# Side-chain swaps in a nanobody against an Acinetobacter SinR family protein

The target is a SinR family protein from Acinetobacter, possibly a single domain of it.

Target sequence: MMKRRYIICLQNLTEEHNNKLREFFKSNGLGWWHWVGDTWFVTDSSDKFSAGDIRNKVKEIVPGERFVVVEINEKSDTWAGVTTNDPEKKMFSWFKKVWKK

Starting nanobody, numbered sequentially along the chain: QVQLQESGGGLVQAGGSLRLSCAASGSTVSRYDMGWYRQAPGKQRELVAVIVSEYINYADSVKGRFTISRDNAKNTVYLQMDSLRPEDTAVYYCNATSEDGSSEFYWGQGTQVTVSS

Computed backbone of the complex, before any changes:
């Protein structure tokens, strides 16, 4: 079964945020790696979650913060994010126009 | 680094109660994300309950009947199982996972729970 791999680039996390994120991951059989700042590497061995699904749950846990979820695999990627104070959503323009081509 | 030993399993009639214990040694339970899992014959191991700091979650099949708790002074995690059903028959496993990375995890040996009609 193909493992899905995600990088979640977050900021301004508290201990409470970290606990909630780990509870979500553990409850859903997701693997995690959290050694560098507020960046998480997450794996889904059951193919239950898209980048958008993870983004939606992370938005609930860490409301009001900018972040992006990037899926990396051998042949493709996907991404989903939340922006703040960015009504034209310029944060995502580069991803749509340059990253994805 | 942490060793986990489950106890409290046994044979019980439907509608009865059991309390499972997971005693930890070699490190403290407070350093780990803890959970209970179970495996019935011919089935895959499944989540029963998770406790991470004060955040608790349960599988839908056990909500309202099972309660996970932690006693840091006794270095022990519990699973109180009430209103037991024959479908709860399984080997129950305690699990500890490192906060930094889920690749550092530990399993207990398991304890058999058998619920008769």
């Amino acid at each position: 079964m193909m493992k899905r791999r995600y990088i979640i680039c977050l900021q301004n996390l508290t201990e409470e945020h970290n606990n909630k994120l780990r509870e979500f991951f553990k409850s859903n059989g997701l693997g995690w790696w959290h050694w560098v700042g507020d960046t998480w590497f997450v794996t889904d061995s059951s193919d239950k979650f898209s980048a958008g699904d993870i983004r939606n749950k992370v938005k609930e846990i860490v409301p009001g913060e900018r972040f992006v979820v990037v899926e990396i695999n051998e042949k493709s990627d996907t991404w989903a994010g939340v922006t703040t104070n960015d009504p034209e959503k310029k944060m995502f323009s580069w991803f749509k126009k340059v990253w994805k081509k | 680094q942490v060793q986990l030993q489950e106890s409290g399993g046994g044979l019980v009639q439907a509608g009865g109660s059991l309390r499972l214990s997971c005693a930890a040694s070699g490190s403290t339970v407070s350093r780990y994300d803890m959970g209970w899992y179970r495996q019935a014959p011919g089935k895959q191991r499944e989540l029963v309950a998770v406790i991470v700091s004060e955040y608790i979650n349960y599988a839908d099949s056990v909500k309202g009947r099972f309660t996970i708790s932690r006693d840091n002074a006794k270095n022990t995690v519990y699973l109180q199982m009430d209103s037991l059903r024959p479908e709860d028959t399984a080997v129950y496993y305690c699990n500890a996972t490192s906060e930094d990375g889920s690749s550092e995890f530990y399993w207990g040996q398991g304890t058999q729970v058998t619920v008769s009609s």

All structures and effects on binding described here are computed predictions, not laboratory measurements.

## 1. Y55E and D100K

The starting nanobody is the first template, the best design so far, and stays so until a step improves on it. Its Y55, in CDR2, hydrogen-bonds to target E16 and lies against E16, N19, K20 and E23. Its D100, in CDR3, pairs backbones with target H34 and touches W35.

Predicted affinity falls sharply, and no reliable pose emerges. Glutamate may be repelled by target E16 and E23, but the swaps cannot be separated.

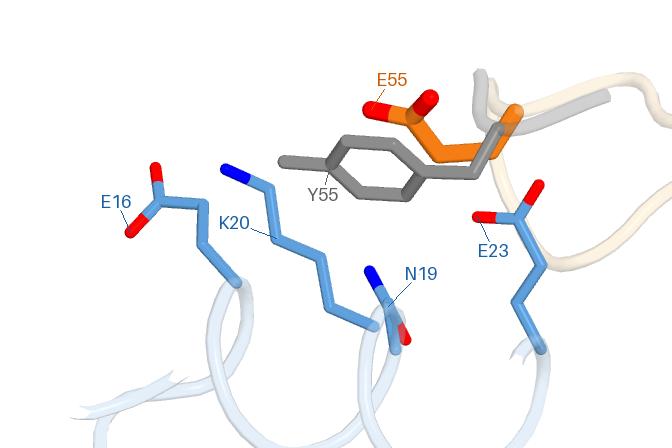
Y55E near target E16, N19, K20 and E23, with the old side chain gray, the new one orange and target residues blue. Throughout, dashed lines are the polar contacts of just the one model drawn; the text follows the consensus of the predictions, so the two can differ.

## 2. N95D and D100G

In CDR3, binder N95 hydrogen-bonds to target K26, while binder D100 meets target H34 and W35.

The predicted effect is strongly negative, leaving the binder's placement uncertain. Glycine may make the loop too flexible to hold its backbone pairing.

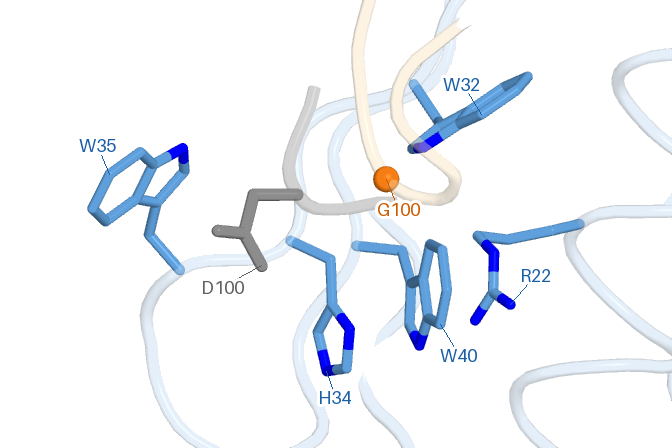
D100G, superimposed on the template's pose, with target R22, W32, H34, W35 and W40.

## 3. T97V

Binder T97, in CDR3, hydrogen-bonds to target K26 and rests against W32.

This swap is predicted to be severely damaging, with no dependable pose. Valine has nearly threonine's shape but no hydroxyl, which suggests that the bond to the target lysine matters.

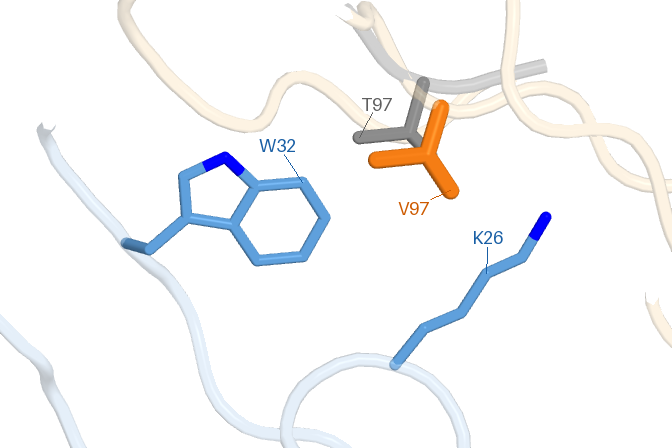
T97V beside target K26 and W32.

## 4. E54D and Y55W

In CDR2, binder E54 only grazes target N19, whereas binder Y55 lies along the target helix from E16 to E23.

Predicted affinity is much lower, and the new contacts are unresolved. The larger indole may fit poorly, though the shortened acid could also contribute.

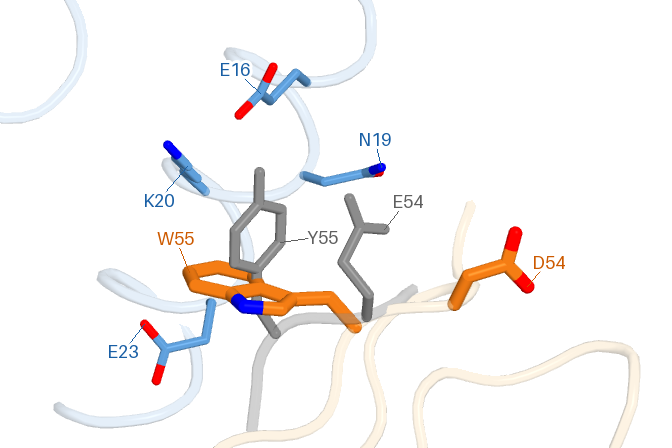
Y55W and E54D with target E16, N19, K20 and E23.

## 5. V52T and S102G

Binder V52, in CDR2, sits against target N19, R22 and E23. Binder S102, in CDR3, touches target G31 and W32, bonding to the W32 backbone through both its backbone and its side chain.

Predicted affinity decreases steeply, and no convincing complex forms. Glycine removes a bonding hydroxyl and threonine adds polarity at a packed position, so either could be responsible.

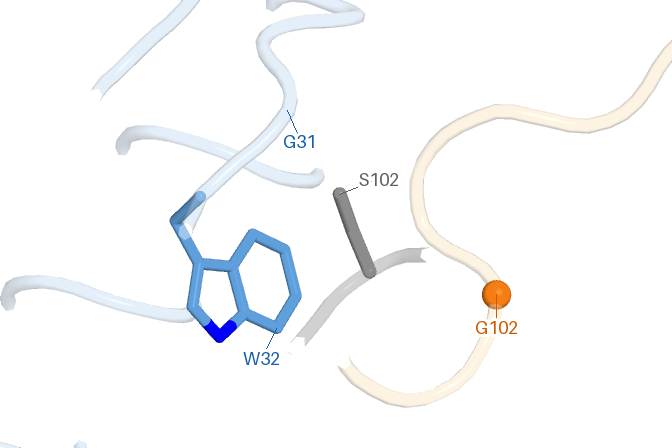
S102G next to target G31 and W32.

## 6. D33Q and G35E

In CDR1, binder D33 forms a salt bridge with target R22 and touches K26. Binder G35 scarcely reaches that lysine.

The pair is predicted to be highly damaging, and the binder cannot be placed reliably. Losing the salt bridge is a plausible cause, as is crowding where glutamate replaces glycine.

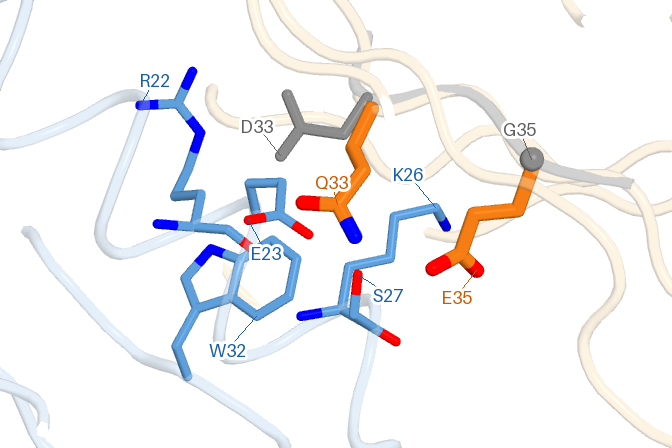
D33Q and G35E, superimposed on the template's pose, with target R22, E23, K26, S27 and W32.

## 7. V50I and Y55M

Binder V50, in CDR2, contacts target K26, and binder Y55 covers target E16, N19, K20 and E23.

A large fall in predicted affinity follows, without a trustworthy pose. Isoleucine may crowd the lysine, while methionine lacks tyrosine's flat ring and hydroxyl.

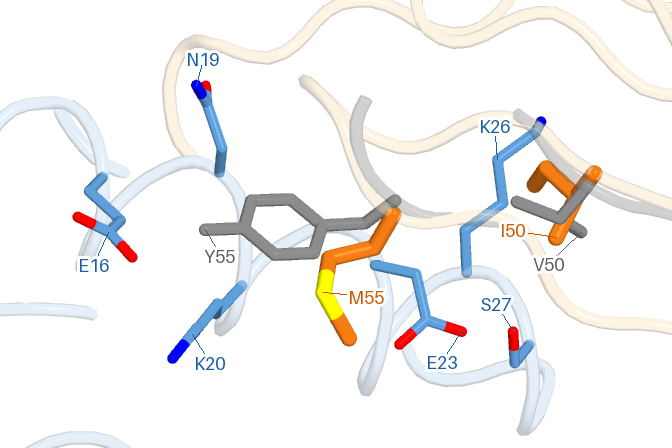
Y55M and V50I, superimposed on the template's pose, with target E16, N19, K20, E23, K26 and S27.

## 8. T97V and E99S

Binder T97 contacts target K26 and W32. Binder E99, also in CDR3, makes a salt bridge with target R22 and a backbone hydrogen bond to W32.

Predicted affinity is far lower, and the pose is uncertain. T97V alone was enough for such a result in step 3, so little can be inferred about E99S.

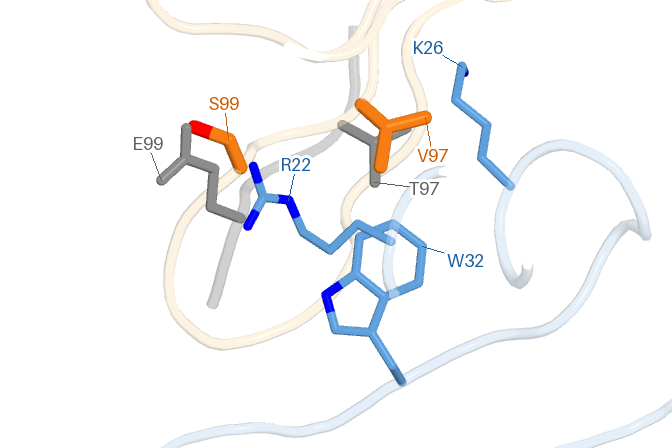
T97V and E99S near target R22, K26 and W32.

## 9. V52I and G101K

Binder V52 presses against target N19, R22 and E23, while binder G101, in CDR3, only brushes target W32 and W33.

The predicted effect is markedly negative, and no well-defined interface remains. Extra bulk against the helix or a charge beside the tryptophans might be responsible.

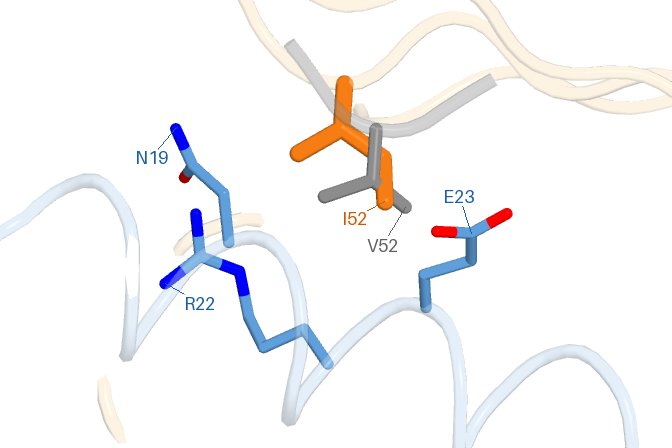
V52I with target N19, R22 and E23.

## 10. G101E

Binder G101, in marginal contact with target W32 and W33, is swapped alone.

Predicted affinity falls. Binder E101 pairs backbones with target H34 and touches W35, and binder Y37, N57 and S102 gain hydrogen bonds. However, binder S102 loses its backbone pairing with target W32, and binder V52 and N57 lose packing against the helix. The glutamate appears to shift CDR3 into a less favorable alignment with the target strand.

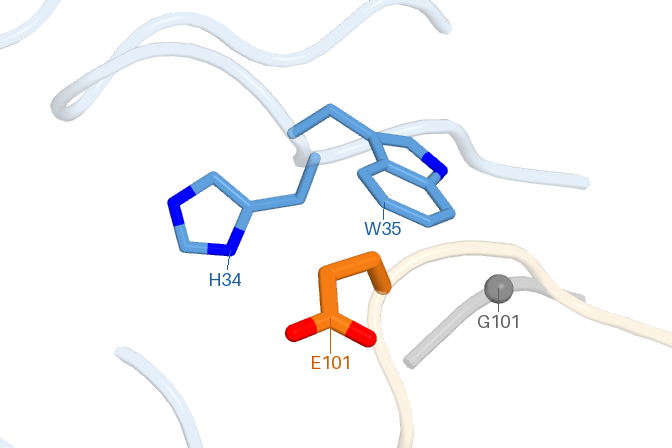
G101E with target H34 and W35, the template superimposed on the new pose.

## 11. N95D and D100Y

Binder N95 hydrogen-bonds to target K26. Binder D100 pairs with the backbone of target H34 and leans on W35.

Predicted affinity rises, and this design becomes the template. Binder D95 forms a salt bridge with target K26, while binder Y100 keeps the contacts of the aspartate it replaces. Step 2 also carried N95D, so tyrosine is clearly preferred to glycine here, perhaps because it restrains the loop and offers target W35 an aromatic surface. Neither swap can be credited alone for the gain over the start.

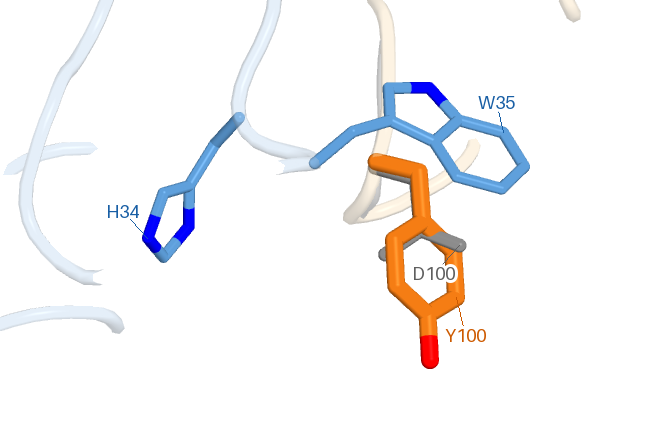
D100Y beside target H34 and W35.

## 12. E99K

In the new template, binder E99 touches target R22, now without a salt bridge, and its backbone hydrogen-bonds to target W32.

The charge reversal is predicted to be advantageous and is carried forward. Binder K99 keeps both contacts but brings a positive charge close to target R22. The contacts do not explain the gain.

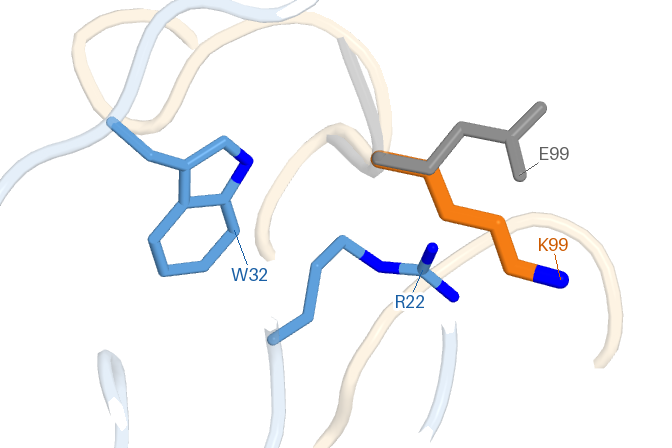
E99K with target R22 and W32.

## 13. S53G and G101F

Binder S53, in CDR2, touches and hydrogen-bonds to target N19. Binder G101 has only glancing contact with target W32, W33 and W35.

Predicted affinity increases, and both swaps join the template. Binder F101 lies against target W33 and W35. Binder G53 hardly reaches target N19, but binder E54 takes over the hydrogen bond. Binder N57 loses its bond to target E23 and its packing against S27. Burying a ring against the tryptophans is a likely source of the gain, although S53G may contribute.

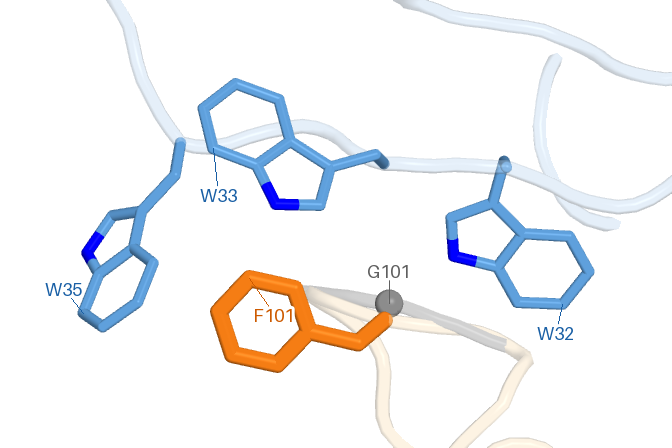
G101F near target W32, W33 and W35.

## 14. V50L and D95N

Both binder residues meet target K26, V50 through packing and D95 through a salt bridge.

The predicted effect is negative, and the template stands. Binder L50 reaches target K26 and S27, while binder N95 all but loses the lysine. Binder D33 also stops packing against it, and binder N57 moves its hydrogen bond from target S27 to E23. The lost salt bridge, the bulkier leucine or both may account for the result.

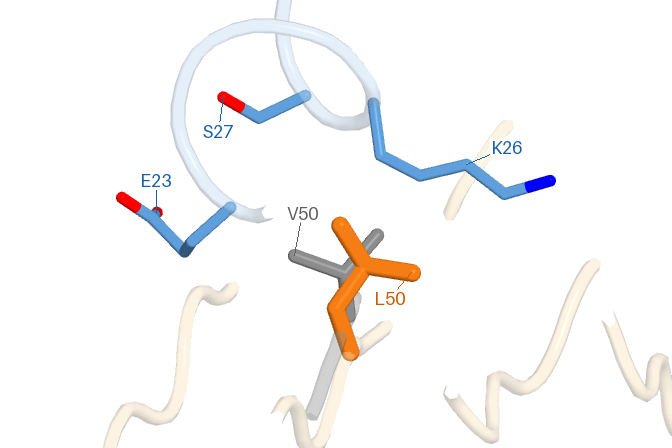
V50L with target E23, K26 and S27.

## 15. Y55W and S98W

Binder Y55 now rests on target N19, K20 and E23. Binder S98, in CDR3, skims target W32.

Predicted affinity is lower, so neither swap is kept. Binder W55 retains the helix contacts and adds packing against target E16 and a hydrogen bond to its backbone, while binder W98 remains peripheral. These contacts leave the loss unexplained.

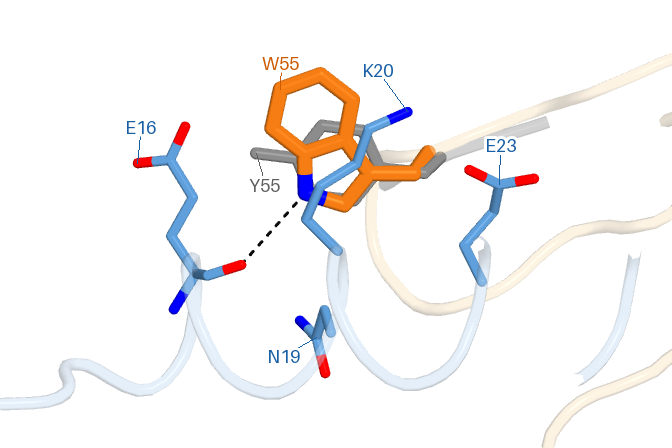
Y55W beside target E16, N19, K20 and E23.

## 16. V50L

Binder V50, which contacts target K26, is swapped with binder D95 left in place.

Predicted affinity decreases, and the template is unchanged. Binder L50 touches target K26 and S27, and binder Y37 gains a hydrogen bond to the lysine. As in step 14, binder D33 loses its packing on target K26, and binder N57 switches from target S27 to E23. Leucine alone thus seems enough to disturb this region, leaving the cost of D95N unknown.

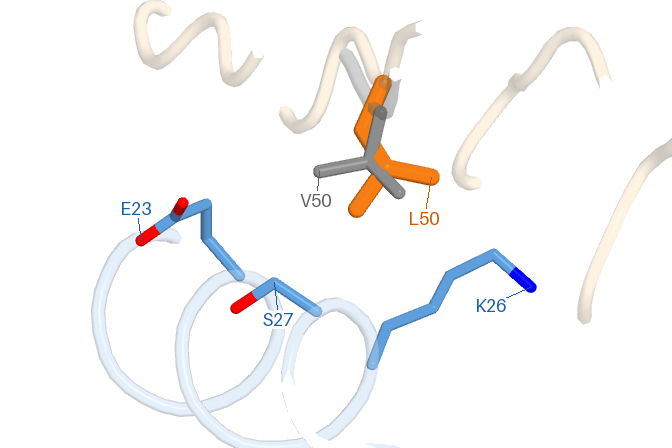
V50L near target E23, K26 and S27.

## The final design and what the target favors

The best design comes from step 13 and carries S53G, N95D, E99K, D100Y and G101F. Its predicted affinity is far higher than that of the start, and its interface is modelled with confidence.

Final sequence: QVQLQESGGGLVQAGGSLRLSCAASGSTVSRYDMGWYRQAPGKQRELVAVIVGEYINYADSVKGRFTISRDNAKNTVYLQMDSLRPEDTAVYYCDATSKYFSSEFYWGQGTQVTVSS

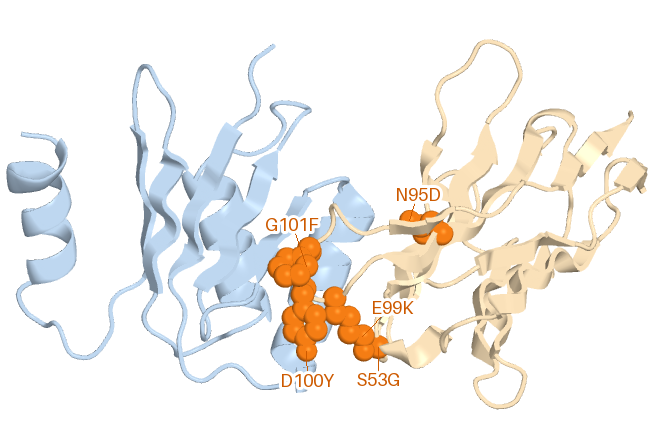
The final complex, with the target pale blue, the binder pale orange and side chains that differ from the start as orange spheres.

The predictions favor a binder that engages both the target helix from E16 to S27 and the tryptophan-rich stretch from G31 to W35. Target R22 and K26 are met by acidic and polar groups: binder D33 pairs with the arginine, and binder D95 and T97 with the lysine. The hydroxyl of T97 has the most direct support. Along the helix, the best design keeps compact valines at binder positions 50 and 52 and tyrosine at 55, although 52 and 55 were only changed alongside other positions.

In CDR3, the predictions favor backbone pairing of binder Y100 with target H34 and of binder S102 with target W32, together with aromatic side chains at binder positions 100 and 101. The ring at 101 covers target W33 and W35. Lysine is preferred to glutamate at binder position 99, for no evident structural reason.

Within the binder, the predictions argue against valine at 97, leucine at 50, glycine at 100 and glutamate at 101. Paired swaps also suggest, less firmly, that replacing D33, V52, Y55 or S102 is best avoided.